Researcher: A phenylalanine sits on a strand of the target, just before a loop carrying a lysine. How does our minibinder meet it? The target is a bacterial translation elongation factor EFTu-like domain-containing protein.

Target sequence: MAEKKIGEVVKFFAKPSVAAVKIEEGELAVGDNIKFSGHTTDFTDVVQSMEVNNVSVQKAVAGDFIGIKVSDRVRPGDEVFKVIPD

Starting binder: SQAEKEQLDRLVREAQEAAAAGDEEGVLHNLVQAFLVMMKMIDKGDAHMISPDTLRKWKELLARFHPEDLQ

Structure prediction before any mutation:
Amino acid sequence: MAEKKIGEVVKFFAKPSVAAVKIEEGELAVGDNIKFSGHTTDFTDVVQSMEVNNVSVQKAVAGDFIGIKVSDRVRPGDEVFKVIPD
Amino acid sequence: SQAEKEQLDRLVREAQEAAAAGDEEGVLHNLVQAFLVMMKMIDKGDAHMISPDTLRKWKELLARFHPEDLQ
């Protein structure tokens, strides 16, 4: 498994369990494996849906701020990786 | 941009309407979307276009419905 850092968590909305993420480089698509890693954070999810500007999208690119439903808590500053199967 | 400012103002207004209707899920959805728009505006150098009234309303609604998310 290869991991490429693509961005950073900006905020976590605990009740809807949504991570707000800034994509800083590369790209992310629905269906990709995404890893959150930080001081108290280490888990992987599958991107089930993404929203940009209140619109569901299939792909997000550098410069986008996206909302992602996540299975566990994340924190601002956590690093976000795209996990690439070998 | 002006379109993003209008979208932000609309999202917060819609969150207020959802709050009046007792639709907690609708409030939280609109607040999340408003946050993403605000972050995009700030990243583009448009922070000055964020209405102080709109930001205050966003913070008040978040505090009412999900106070832990203010931290």

Modeller: That is target F13, approached by binder V32, F35, W58 and D69. The binder's second helix spans the site, from E24, paired with target K15, to D43, paired with target K22. All structures and effects on binding here come from computation, not experiment.

Researcher: What happens with E24->R, L28->F, V32->A and M39->H, all in helix 2?

Modeller: That variant ranks far worse than the start, which remains the current lead. Originally, E24 and L28 meet target K15, V32 touches target F13, and M39 rests against target V10 and F65. Arginine may repel the lysine and alanine may leave a gap, but the variant cannot be placed reliably, and no single mutation can be blamed.

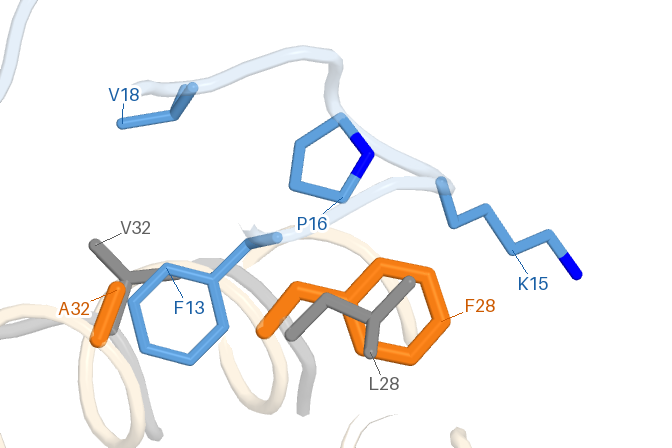
L28->F and V32->A near target F13, K15, P16 and V18, with old side chains gray, new ones orange and target residues blue. Here and below, any dashes link polar atoms that lie close in one sampled model; the text goes by what most predictions agree on, which may be fewer bonds.

Researcher: And H29->N, Q33->S, M39->T and D69->L?

Modeller: These score far below the start and are dropped. Binder H29 and Q33 had hydrogen-bonded to target N54, Q33 also to target E51, and D69 to target K11 and A14. Disturbing those bonds while shortening M39 could be costly, though there is no dependable structure to confirm it.

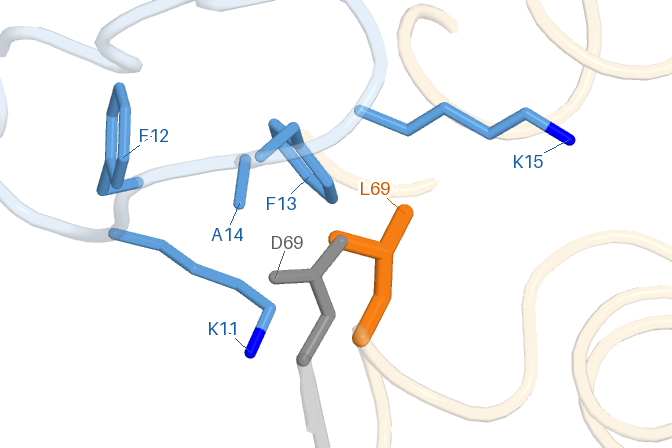
D69->L beside target K11, F13, A14 and K15.

Researcher: What about K40->N with D69->V?

Modeller: The pair ranks about level, so the start stays. In the binder's tail loop, valine lies against target K11 and F13 without the hydrogen bonds D69 made. Position 40 only grazes the target either way. Contacts come and go elsewhere, perhaps offsetting the loss.

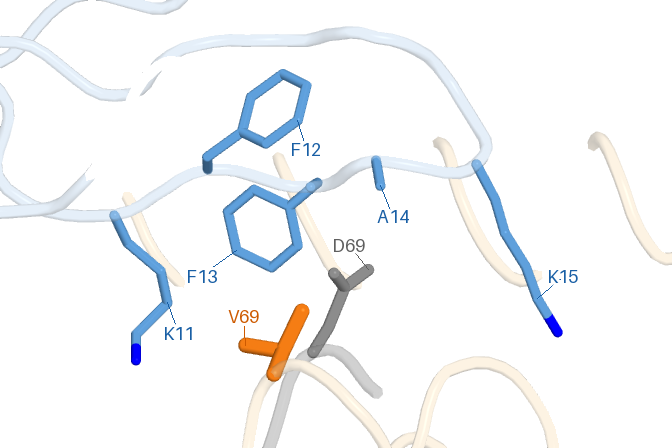
D69->V beside target K11, F13, A14 and K15.

Researcher: How do L36->P and K40->E fare?

Modeller: Far worse than the start, and neither is kept. L36 normally nestles against target A20, F65 and I66. Proline probably distorts helix 2 at this hydrophobic patch, but no trustworthy arrangement emerges, and the charge reversal at 40 may contribute.

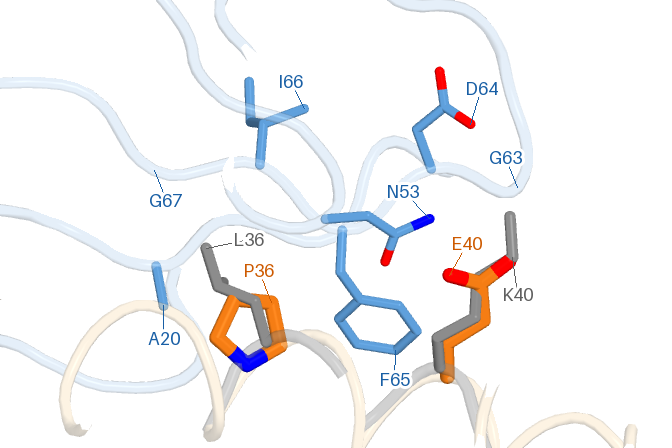
L36->P and K40->E near target A20, D64, F65 and I66.

Researcher: What does Q7->L do in helix 1?

Modeller: It scores above the start and becomes the current lead. Glutamine only brushed target N53 and N54, whereas leucine settles against N53, and binder L11 now reaches N54. A nonpolar side chain seems to help seat helix 1 on this target loop.

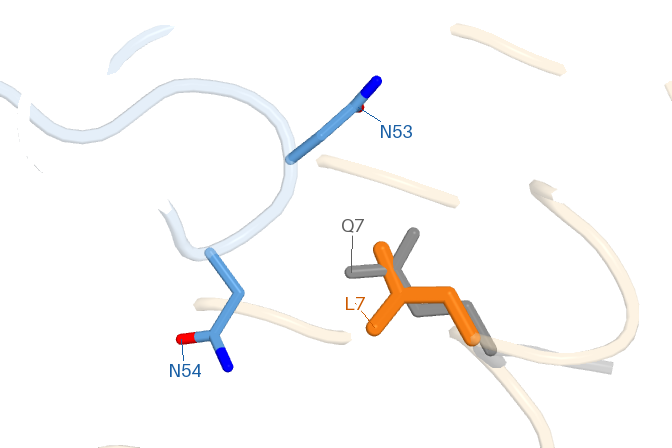
Q7->L beside target N53 and N54.

Researcher: Suppose we add R10->S, Q33->K, M39->I and D43->W.

Modeller: The result ranks far worse than the current lead and is set aside. Tryptophan touches target K22 but cannot form the aspartate's salt bridge. K33 still bonds to target N54, while binder L11 and H29 lose their contacts there and S10 gives up arginine's faint one. I39 keeps methionine's partners. The lost salt bridge and the changes around N54 are plausible causes, neither isolated.

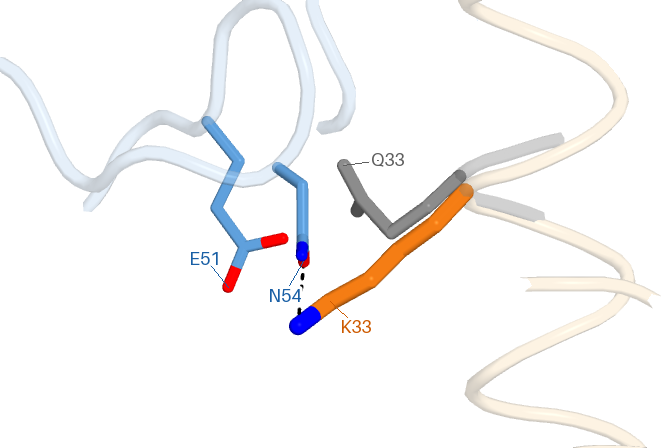
Q33->K beside target E51 and N54.

Researcher: And L62->M together with D69->E?

Modeller: This variant ranks better, and both mutations join L7 in the current lead. In helix 3, methionine rests on target F13, which leucine scarcely reached. E69 gives up the aspartate's contacts with target K11 and F13. Fuller coverage of the ring by M62 may explain the gain, but the two changes are not separated.

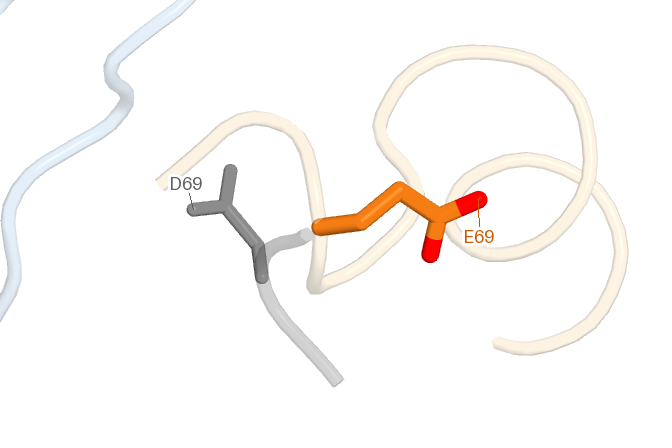
D69->E, with the old binder laid onto the new pose.

Researcher: What comes of D9->E?

Modeller: The ranking is essentially unchanged, and D9 stays. Neither acid at this helix 1 position makes lasting contact with the target.

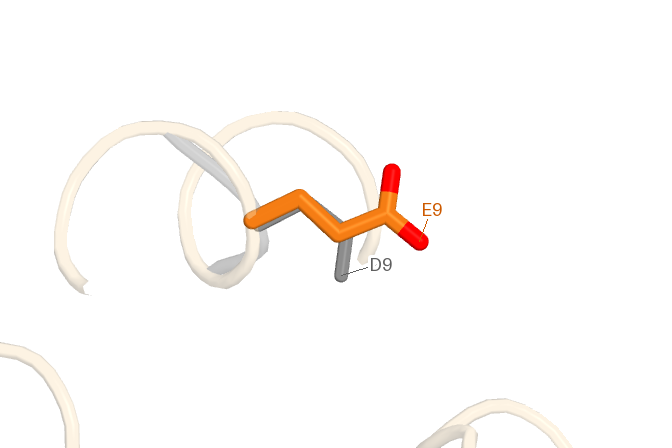
D9->E on the binder.

Researcher: How about L7->H?

Modeller: Histidine scores below leucine, so L7 is retained. Both touch target N53, so the contacts alone do not explain it. Since glutamine also trails leucine, this position may prefer a nonpolar side chain.

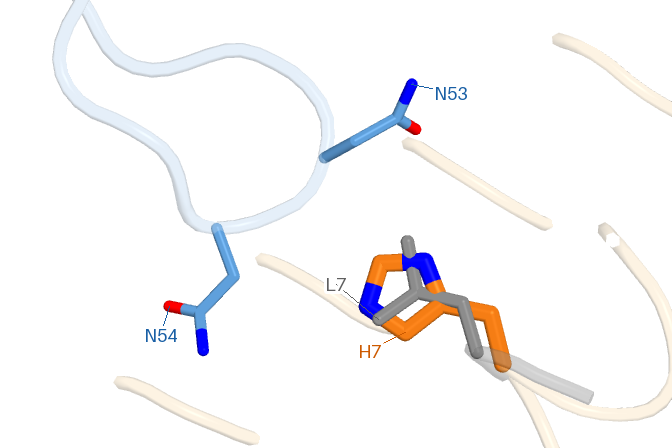
L7->H beside target N53 and N54.

Researcher: Take E4->R, S51->G, H66->M and E69->D together.

Modeller: They score above the current lead, and all four carry forward. In the tail, M66 loses histidine's backbone-directed hydrogen bonds but lies against target F13, K15 and P16. The restored D69 touches target F13, bonds to the backbone of target A14 and K15, and uses its own backbone to bond to target K11. Binder K40 trades a salt bridge with target D64 for a hydrogen bond to target G63. Position 4 still only skims target N53, and 51 stays clear, so the tail is the likeliest source of the gain.

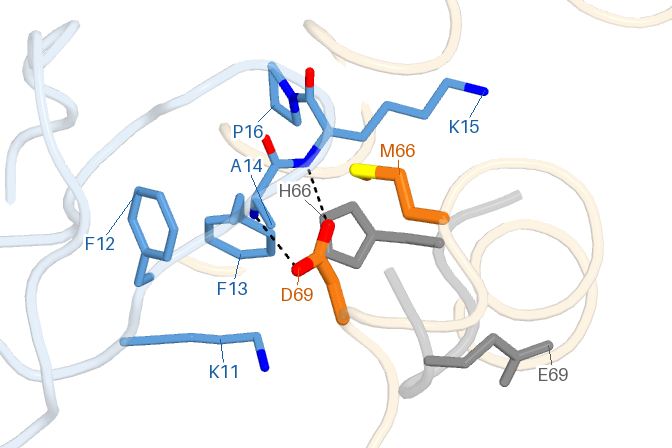
H66->M and E69->D along target K11 through P16.

Researcher: What about K40->S alone?

Modeller: It ranks about the same, and the current lead keeps K40. Serine loses the bond to the backbone of target G63 but still touches target F65, suggesting that bond adds little.

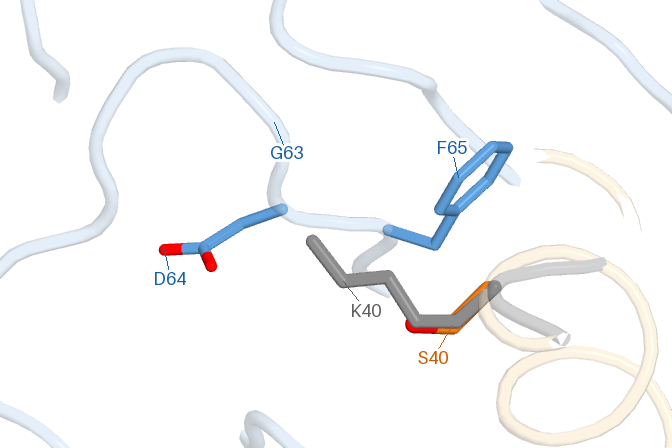
K40->S near target G63, D64 and F65.

Researcher: And R13->K, T54->V, F65->Y and M66->G in the binder?

Modeller: That set ranks worse and is not adopted. Glycine loses methionine's contacts, and binder D69 loses its bonds to target K11 and A14 and its contact with target F13. Binder positions 13 and 54 remain off the interface, and 65 hardly reaches target K15. A flexible glycine plausibly loosens the tail, though it is not tested alone.

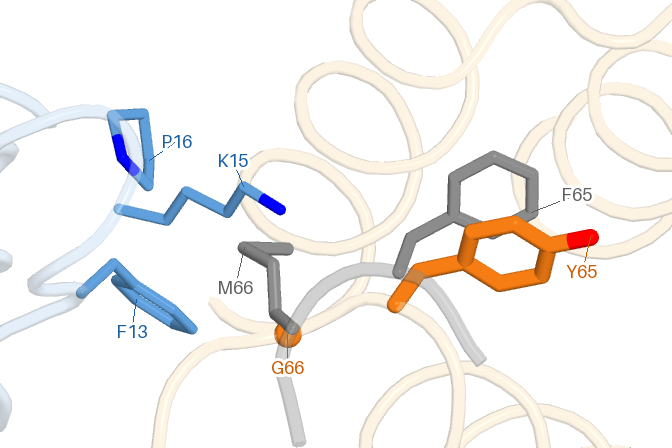
Binder M66->G and F65->Y near target F13, K15 and P16.

Researcher: What does F35->E do in helix 2?

Modeller: It scores roughly even with the current lead, which keeps F35. Glutamate still touches target K11 and F13, loses target A20, and forms a salt bridge with K11. Binder M39 spreads onto target V10, K11 and A20, while M62 leaves target F13. The charge pair and repacking may compensate for the missing ring.

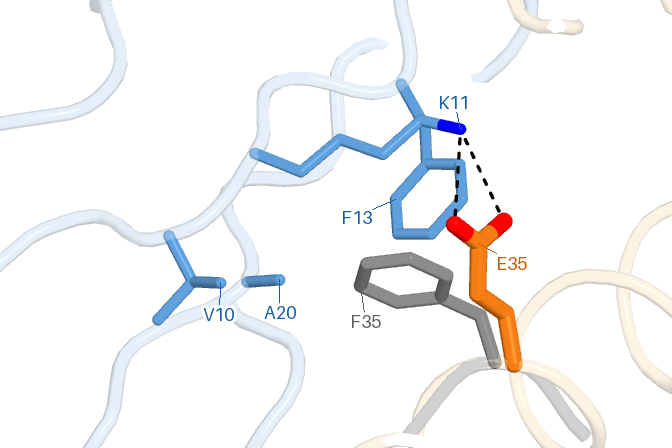
F35->E among target V10, K11, F13 and A20.

Researcher: And Q33->N?

Modeller: No real change in rank, so Q33 stays. The shorter amide keeps the hydrogen bond to target E51 and adds one to target N54, as binder H29 loses its own. Either amide appears to suit this polar spot.

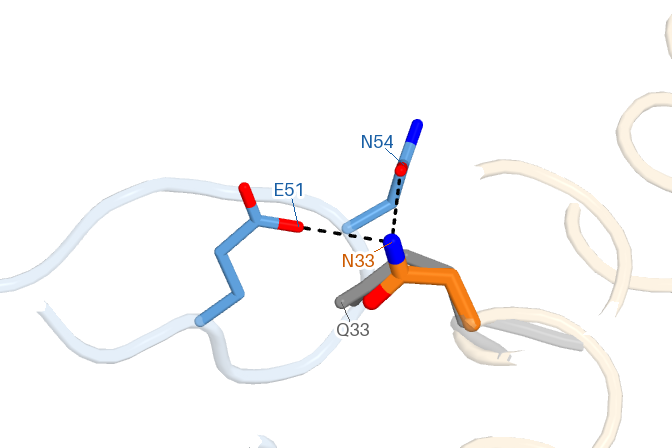
Q33->N beside target E51 and N54.

Researcher: How do V32->F and M62->Y compare?

Modeller: They score below the current lead and are left out. F32 extends beyond target F13 to V18, A19, A20 and G67, and Y62 adds target K11. However, binder F35 loses target F13, M66 loses target P16, and D69 loses its bond to target K11. The added rings may crowd out their neighbours.

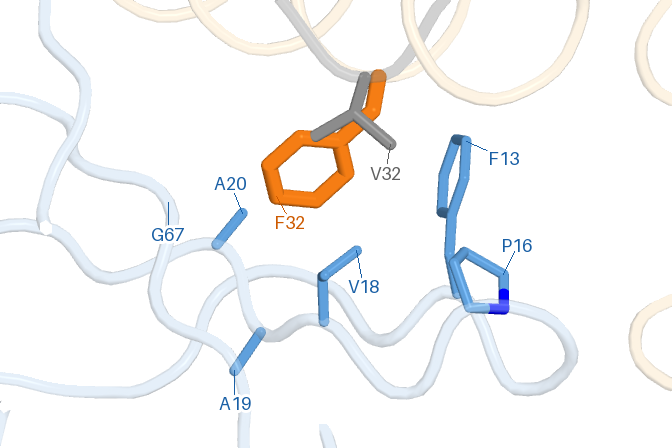
V32->F among target F13, V18, A19, A20 and G67.

Researcher: What about L11->H in helix 1?

Modeller: It ranks worse, leaving L11 in place. Histidine still touches target N54, but binder Q33 no longer rests against that residue. The polar ring may disturb the fit around this loop.

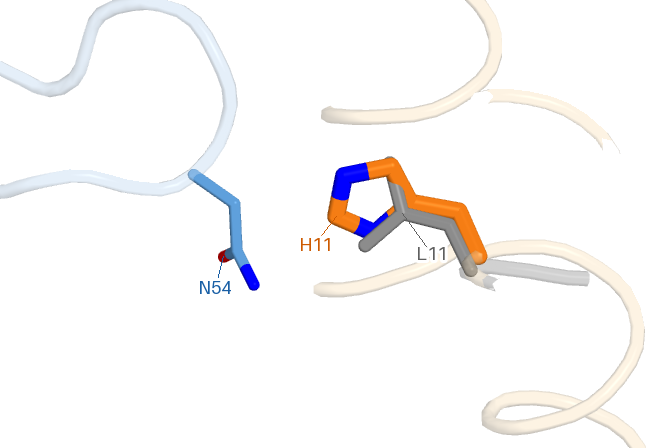
L11->H beside target N54.

Researcher: Which design is best overall?

Modeller: The one carrying E4->R, Q7->L, S51->G, L62->M and H66->M, with D69 as it began. It ranks far better than the start, and its interface is predicted with confidence.

Final binder: SQARKELLDRLVREAQEAAAAGDEEGVLHNLVQAFLVMMKMIDKGDAHMIGPDTLRKWKELMARFMPEDLQ

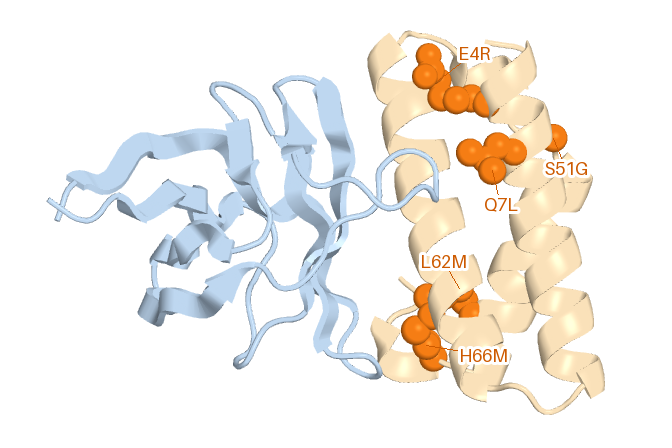
The final complex, with the target pale blue, the binder pale orange and side chains that differ from the start as orange spheres.

Researcher: So what does this target want from a binder?

Modeller: The predictions favor surrounding target F13 with nonpolar side chains that fit together: a compact valine at binder position 32 and flexible methionines at 62 and 66. Binder L36 and M39 cover target F65, while the acids E24 and D43 pair with target K15 and K22. D69 bonds to the target backbone in the best design, although earlier backgrounds tolerate its replacement. All these preferences are inferred from combined mutations.

Single mutations favor leucine over histidine at binder positions 7 and 11, against target N53 and N54. Position 33 accepts either amide, 35 phenylalanine or glutamate, and 40 lysine or serine. The predictions disfavor combinations that put proline in helix 2, remove the acid at 24 or 43, place glycine at 66, or bring aromatic rings to both 32 and 62.